# Reading the surface of a dihydrodipicolinate reductase with a minibinder

The surface covered by this binder is a set of strands rich in aromatic side chains, bordered by loops that carry prolines and polar residues. It belongs to a dihydrodipicolinate reductase from Rhodobacterales, and the sequence used may represent only one domain.

Target: MRQIALMIAVSCAVSPLWAAEWRVLSGEEVQAALEGRKLVYGNGAWQELRASGRTLYNAGQDSWGHWGVRDGKYCSTWPPSDLWACYVLESDGEALRFTGKSGDVTTGRYADE

Starting binder, 69 residues: QLSLKEQLKLMNKEVDKALKNKDYSKKSIKKLMKMMKKYEEDGGDVHKNLGYPKFIRGLRKLMKKRKQQ

Structure prediction before any mutation:
């Protein structure tokens, strides 16, 4: 009772886990949702996010960058740029939604397995 | 004043022009880096707009060619 009830009651006061609506992920949840995973985006682009902090983005050809979680957000940088772009990450239980500084939204789905 | 789409289109036009003309000069690369910085500062999206990864690959190619000189 203590372990199950406390974990559920403490971790999710904002939205039910069974809801079909988008929920903003915490920093720990962002890390868990992305680490070691592969995502597919629109137009066939895909991305790998490695535990090392390396990330591979492919939109016909490979592009290597770095990723991490900063202030509860997914952030990435793509050399030669040294700027880190950060995105609020939401989940509906199946897909991930990235919202950038400009308000633009990108949706990804898991493609590994 | 340029929209993010217009900025990215110009960035790709300029990097493609530099590659075609084999312009690996420090001045050319610096211009492209400045355009990239402005795009990112204006909130340009590296995932939603497929043209940005294309620009980055082109810029990396210019820098590699310069280093080989």
């Amino acid at each position: 009772m203590r372990q199950i009830a406390l974990m559920i009651a403490v971790s999710c006061a904002v939205s039910p886990l069974w809801a079909a609506e988008w929920r903003v992920l915490s920093g720990e949840e962002v890390q868990a949702a992305l680490e070691g995973r592969k995502l597919v985006y629109g137009n066939g682009a895909w991305q790998e996010l490695r535990a090392s902090g390396r990330t591979l983005y492919n939109a016909g050809q490979d592009s290597w960058g770095h990723w991490g979680v900063r202030d509860g957000k997914y952030c990435s940088t793509w050399p030669p740029s040294d700027l880190w772009a950060c995105y609020v990450l939401e989940s509906d239980g199946e897909a991930l939604r990235f919202t950038g500084k400009s308000g633009d939204v990108t949706t990804g789905r898991y493609a590994d397995e | 004043q340029l929209s993010l789409k217009e900025q990215l289109k110009l960035m790709n036009k300029e990097v493609d022009k530099a590659l075609k003309n084999k312009d690996y000069s420090k001045k050319s690369i610096k211009k492209l880096m400045k355009m990239m910085k402005k795009y990112e500062e204006d909130g340009g999206d590296v995932h939603k707009n497929l043209g940005y990864p294309k620009f980055i690959r082109g810029l990396r190619k210019l820098m590699k060619k310069r280093k080989q000189q």

Every structure and binding outcome here is computed, not measured.

The binder's second and third helices flank the target loop containing Pro80 and Ser81. The binder loop joining those helices lies across the target's strands, near Tyr41, Tyr57, Tyr74 and Tyr87. Each step makes one mutation in the parent sequence, meaning the best design so far, and is judged against it.

## Step 1: P53N

Per the model, binding after P53N moves upward. In the binder's third helix, Asn53 lies against target Tyr57 just as the proline does. Farther off, binder Lys48 gains a hydrogen bond to target Tyr41 and contact with Phe98, while binder His47 leaves Tyr57. Replacing a rigid proline may let the neighboring loop settle differently. The variant becomes the parent sequence.

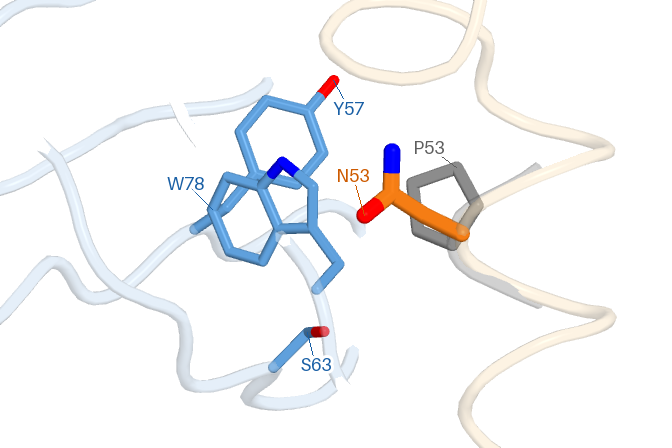
P53N beside target Tyr57, Ser63 and Trp78, with the old side chain gray, the new one orange and target residues blue. Throughout, dashed lines are the polar contacts of just the one model drawn; the text goes by what most predictions agree on, which may be fewer bonds.

## Step 2: V46I

What V46I is predicted to do to binding is reduce it sharply. The loop valine only grazes target Leu83, Ala85 and Tyr87. Isoleucine instead meets Trp78, and its backbone hydrogen-bonds to Tyr57, but binder Lys48 loses its bond to target Tyr41. The extra bulk may displace the loop.

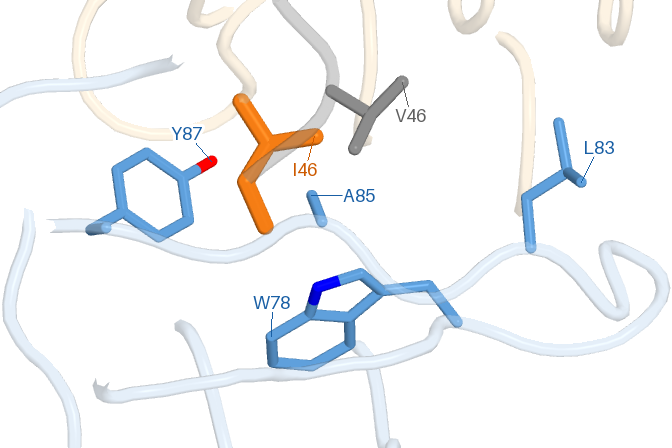
V46I with target Trp78, Leu83, Ala85 and Tyr87.

## Step 3: H47S

If H47S were made, binding would probably be compromised. The binder's loop histidine hydrogen-bonds to target Tyr74 and nestles among Tyr74, Trp78 and Tyr87. Serine touches Trp78 and bonds to Tyr87, but gives up Tyr74. A small hydroxyl seems a poor substitute for a ring in these aromatic surroundings.

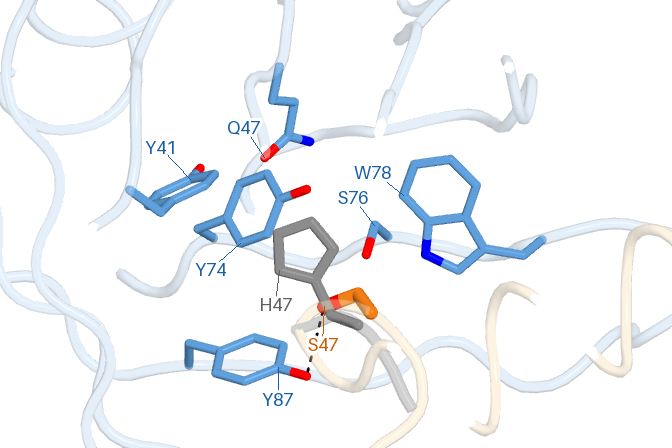
H47S with target Tyr74, Trp78 and Tyr87.

## Step 4: Y52N

The binder is altered by Y52N, and its predicted grip is greatly loosened. The model can no longer place it reliably on the target. Tyr52, in the third helix, hardly reaches target Ser81, so direct contacts do not explain the loss.

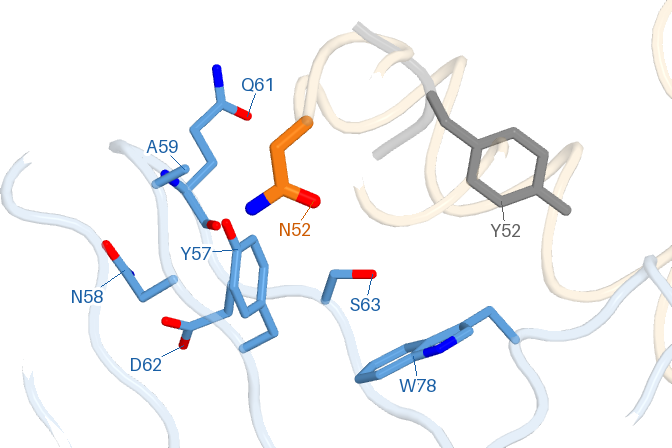
Y52N laid onto the parent's pose, near target Tyr57, Gln61 and Trp78.

## Step 5: N53I

Modelled binding moves downward after N53I. Isoleucine keeps the contact with target Tyr57, and binder Leu50 joins it there, but binder Arg60 loses its hydrogen bond to target Ser63. Both nonpolar residues tried here trail asparagine, suggesting that this spot beside a tyrosine suits a polar group.

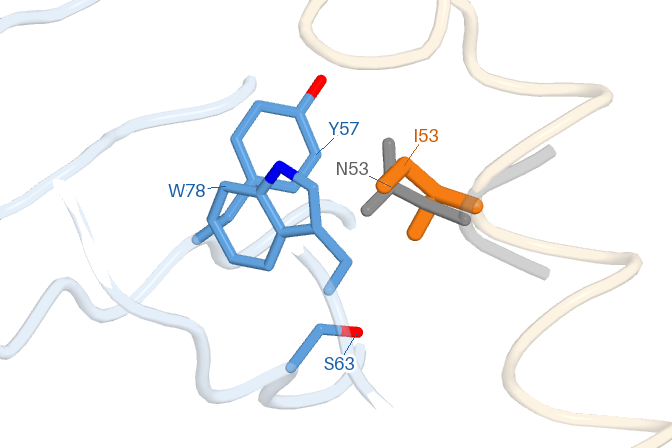
N53I with target Tyr57, Ser63 and Trp78.

## Step 6: L59Y

The predicted effect of L59Y is a large reduction in binding. Leu59, in the binder's third helix, rests on target Pro80, whereas the tyrosine variant finds no dependable binding position. A long aromatic side chain may not fit where leucine meets the proline ring.

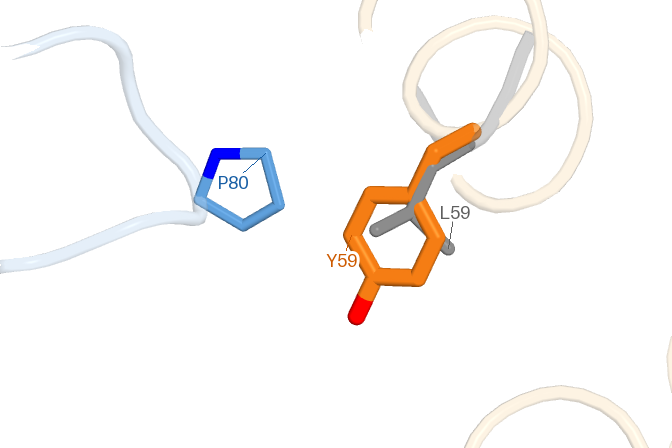
L59Y laid onto the parent's pose, beside target Pro80.

## Step 7: D45H

With D45H, binding would probably suffer. The binder's loop aspartate hydrogen-bonds to target Tyr87 while sitting close to the similarly charged Asp104. Histidine removes that charge conflict and still touches Asp104, but the Tyr87 bond disappears, as do binder Lys48's contacts with target Tyr41 and Phe98. The bond appears to be worth more than the repulsion costs.

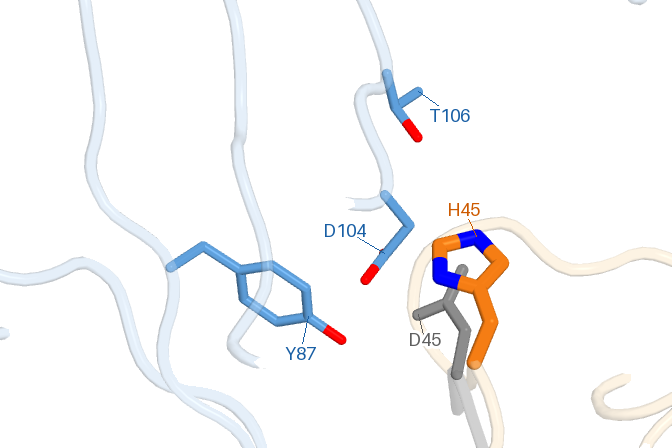
D45H with target Tyr87, Asp104 and Thr106.

## Step 8: M36S

M36S greatly loosens the binder's computed grip. Met36, in the second helix, lies against target Ser81, and with serine in its place the model cannot settle on a complex. Serine is short, polar and a weak helix former, so it may both leave a gap and unsettle the helix.

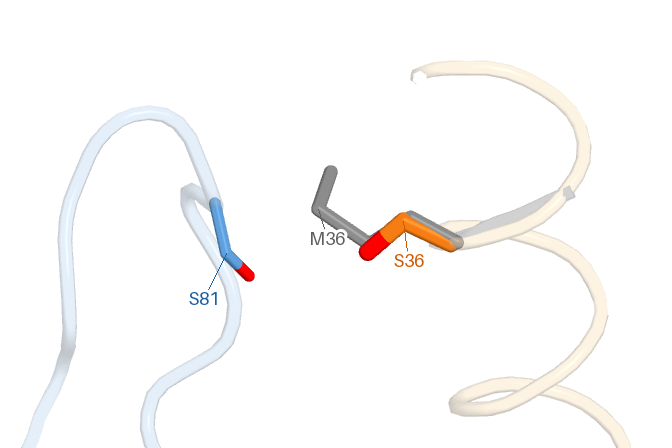
M36S laid onto the parent's pose, beside target Ser81.

## Step 9: L59D

Per the model, binding drops steeply after L59D. The leucine's contact with target Pro80 gives way to a complex too uncertain to interpret. A proline ring offers a carboxylate no partner, so this binder position probably needs a nonpolar side chain as well as a suitable size.

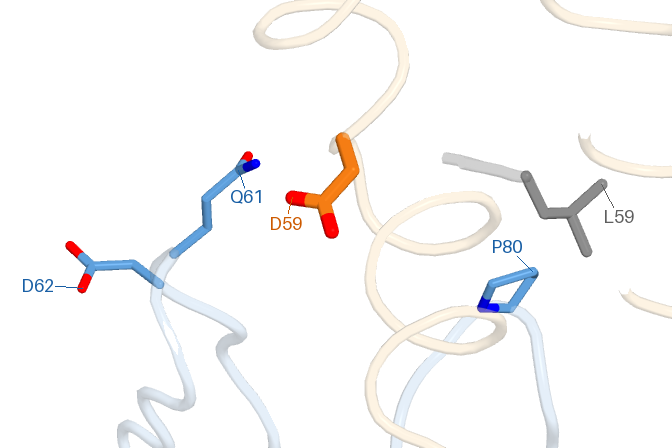
L59D laid onto the parent's pose, near target Gln61, Asp62 and Pro80.

## Step 10: R57F

R57F is expected to reduce binding. In the binder's third helix, arginine lies along target Gln61, and phenylalanine extends that contact to Asp62 and Ser63. However, binder His47 leaves target Tyr87, and binder Lys48 loses its bond to Tyr41. Covering a polar patch with a nonpolar ring seems not to repay those losses.

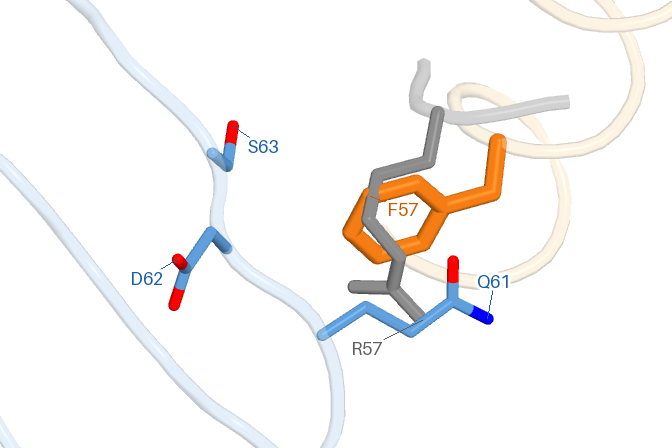
R57F with target Gln61, Asp62 and Ser63.

## Step 11: R60I

If R60I were made, binding would probably be severely compromised. From the third helix, binder Arg60 hydrogen-bonds to target Ser63 and to the backbone of Trp64 and Pro79. The isoleucine variant has no credible docked arrangement, plausibly because its side chain lacks both arginine's reach and its hydrogen-bond donors.

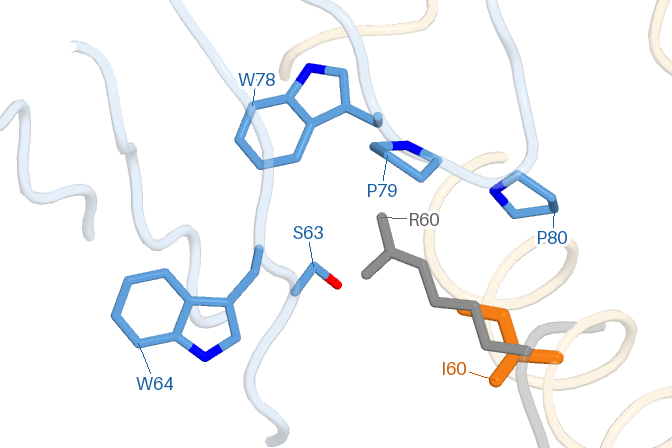
R60I with target Ser63, Trp64 and Pro79.

## Step 12: D45L

The binder is altered by D45L, and its modelled hold slackens. Like histidine, leucine touches target Asp104 but forfeits the bond to Tyr87. Binder Lys48 and Arg60 also lose their bonds to target Tyr41 and Ser63, respectively. Again, the aspartate's hydrogen bond seems to outweigh its awkward charge.

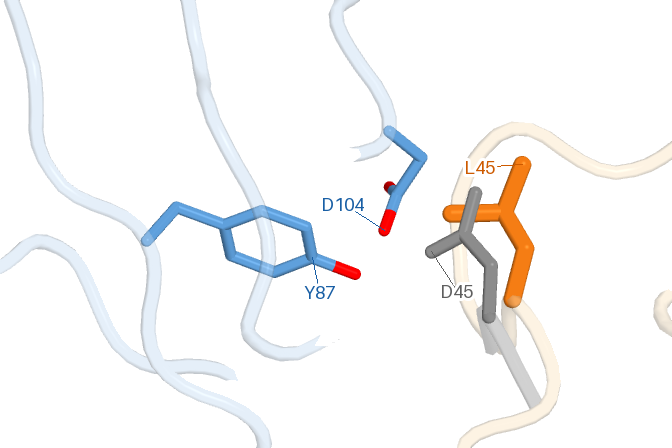
D45L with target Tyr87 and Asp104.

## Step 13: K48S

Computed binding moves downward after K48S. The binder's loop lysine hydrogen-bonds to target Tyr41 and Gln47 and stretches across Tyr87, Phe98 and Thr106. Serine merely brushes Asp104 and Thr106. New hydrogen bonds from the third helix apparently cannot compensate for leaving this aromatic patch uncovered.

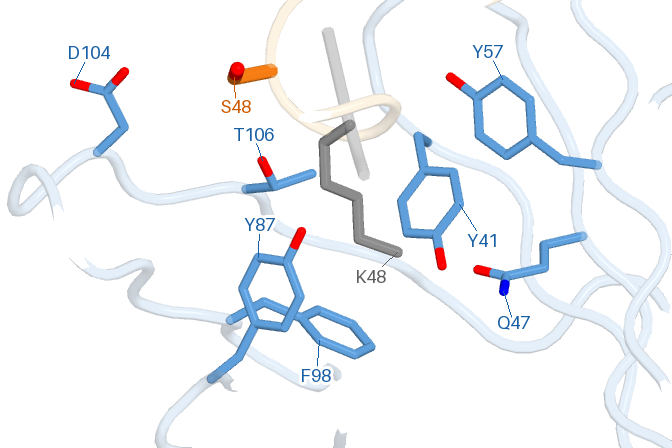
K48S with target Tyr41, Gln47, Tyr87, Phe98 and Thr106.

## Step 14: K48F

What K48F does to predicted binding is improve it greatly. Phenylalanine surrenders lysine's hydrogen bonds, but keeps target Tyr87, Phe98 and Thr106 and also presses against Tyr41 and Tyr57. Nearby, binder Gly43 gains a backbone hydrogen bond to target Ser102, and binder Asp45 no longer crowds Asp104. Taken with the serine result, this suggests that the patch rewards broad nonpolar coverage, which a ring supplies without burying a charge. This variant is the new parent sequence.

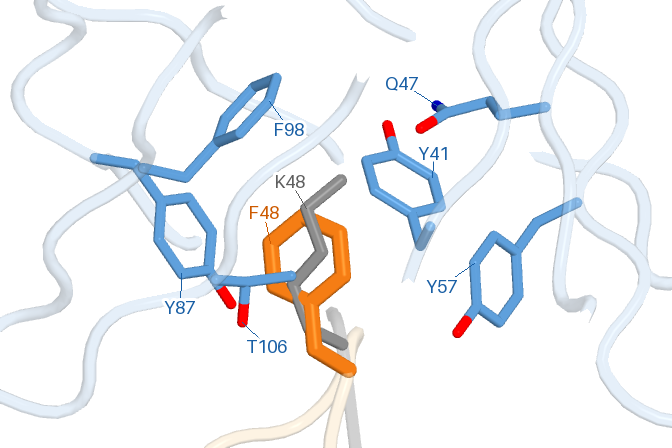
K48F with target Tyr41, Tyr57, Tyr87, Phe98 and Thr106.

## Step 15: Y52K

Given Y52K, binding would probably be impaired. Tyrosine scarcely contacts the target, and lysine makes no lasting contact at all. Other contacts shift: binder Leu50 gains target Tyr57 and Trp78, while binder Met33 leaves Pro80 and His47 loses its bond to Tyr74. Since both replacements fare worse, Tyr52 may help support the binder's own shape.

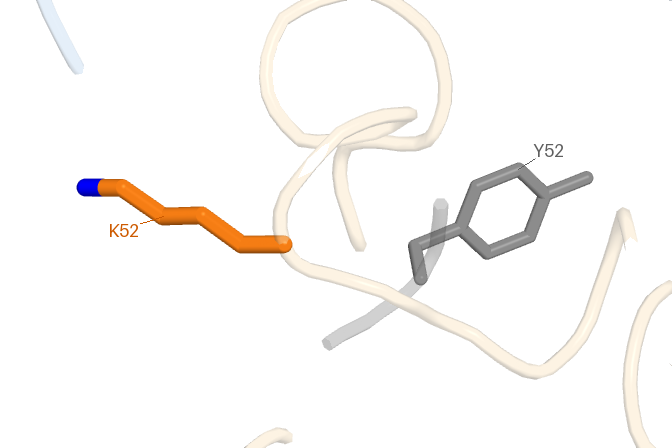
Y52K, with the old binder laid onto the new pose and no target residue close enough to draw.

## Step 16: H47K

H47K markedly loosens the predicted grip. In this parent sequence, histidine hydrogen-bonds to target Gln47 and Tyr74 and fits among Tyr57, Tyr74, Trp78 and Tyr87. Lysine keeps Gln47 and adds bonds to Tyr41 and, through the backbone, Tyr57, yet loses Trp78 and the Tyr74 bond. Binder Phe48 also parts from target Tyr57. As with serine, hydrogen bonding alone seems unable to replace a flat polar ring.

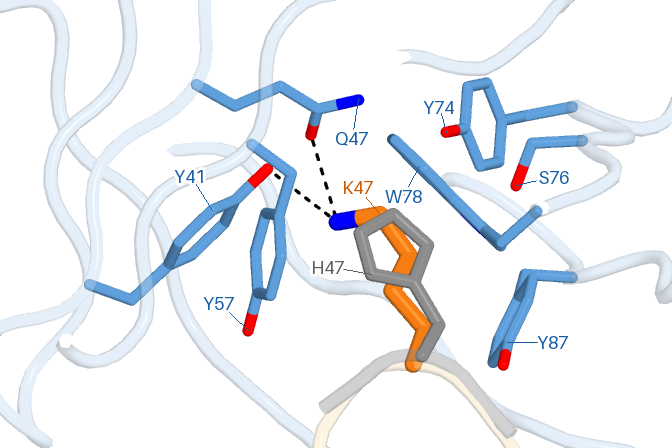
H47K with target Tyr41, Gln47, Tyr57, Tyr74, Trp78 and Tyr87.

## Step 17: I56V

Per the model, binding moves neither up nor down to any real extent after I56V. In the binder's third helix, isoleucine rests on target Pro80, while the shorter valine only skims Pro79 and Pro80. This contact seems to tolerate trimming, but with no clear gain the parent sequence keeps Ile56.

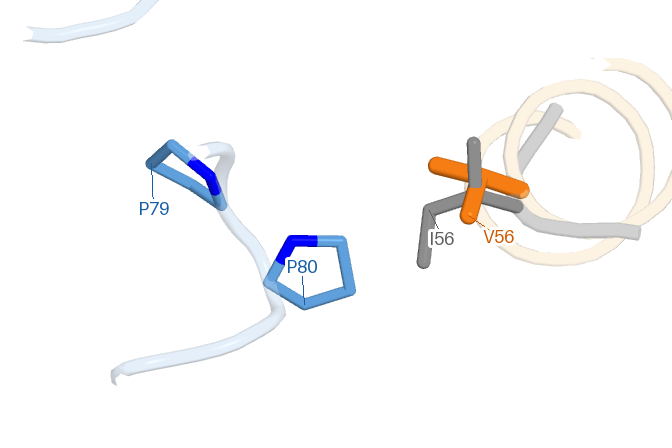
I56V with target Pro79 and Pro80.

## Step 18: M36I

The computed effect of M36I is to improve binding. Isoleucine sits against target Ser81, as methionine does. Binder Glu40 trades its hydrogen bond to Ser81 for a salt bridge and a backbone hydrogen bond with target Lys101, although binder His47 loses its bond to Tyr74 and Asp45 again approaches target Asp104. Unlike serine, isoleucine preserves nonpolar bulk, and its shape may reposition the helix favorably. The mutation is carried forward.

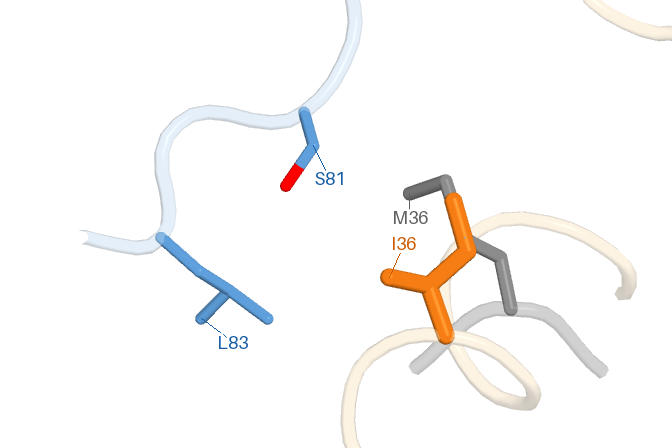
M36I with target Ser81 and Leu83.

## Step 19: L59I

If L59I were made, binding would probably be essentially untouched. Isoleucine meets target Pro80 more lightly than leucine, while binder Met33 picks up target Ser81. Set beside tyrosine and aspartate, this points to a need for a medium-sized aliphatic residue. The parent sequence retains Leu59.

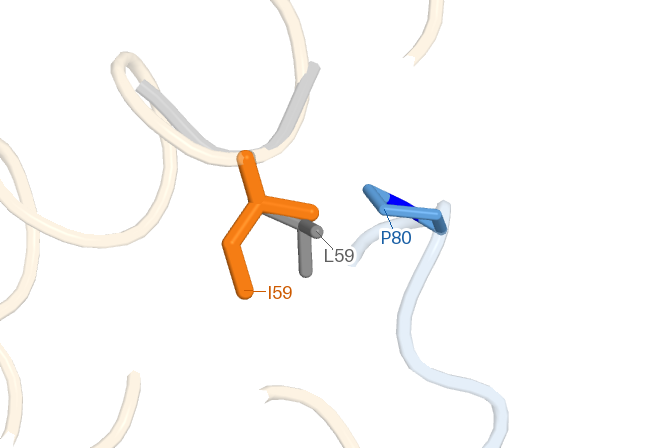
L59I beside target Pro80.

## The resulting design

The best design combines P53N, K48F and M36I. It is predicted to bind far better than the starting binder, and the model is confident of its interface.

Final binder: QLSLKEQLKLMNKEVDKALKNKDYSKKSIKKLMKMIKKYEEDGGDVHFNLGYNKFIRGLRKLMKKRKQQ

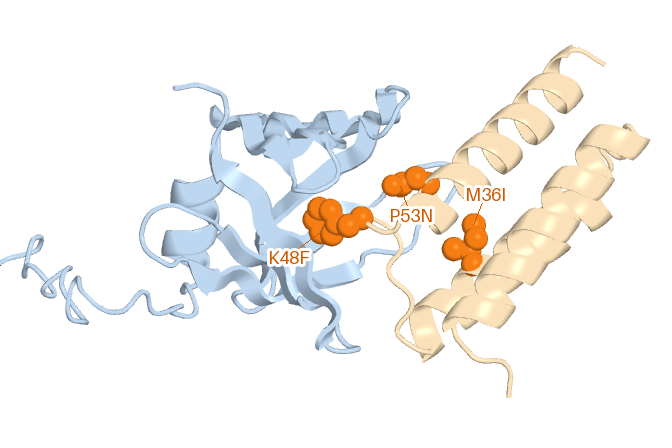
The final complex, with the target pale blue, the binder pale orange and the side chains that differ from the start as orange spheres.

## What this target wants from a binder

On the target's aromatic strands, the predictions favor a pair of rings from the binder's loop. Phe48 covers target Tyr41, Tyr57, Tyr87, Phe98 and Thr106, while His47 fits among Tyr57, Tyr74, Trp78 and Tyr87 and bonds to Gln47. Serine and lysine fare worse at both positions.

Around target Pro80 and Ser81, they favor nonpolar side chains of moderate size on the binder: isoleucine at 36, isoleucine or valine at 56, and leucine or isoleucine at 59. Serine at 36 and tyrosine or aspartate at 59 are choices to avoid.

At the polar margins, they favor binder Asp45 bonding to target Tyr87, Asn53 bonding to Tyr57, Arg57 lying along Gln61, and Arg60 reaching Ser63 and the Pro79 backbone. Every nonpolar replacement tried at these positions lowers predicted binding. Finally, the predictions favor keeping binder Val46 and Tyr52, whose slight contact with the target makes them look more dispensable than the model finds them.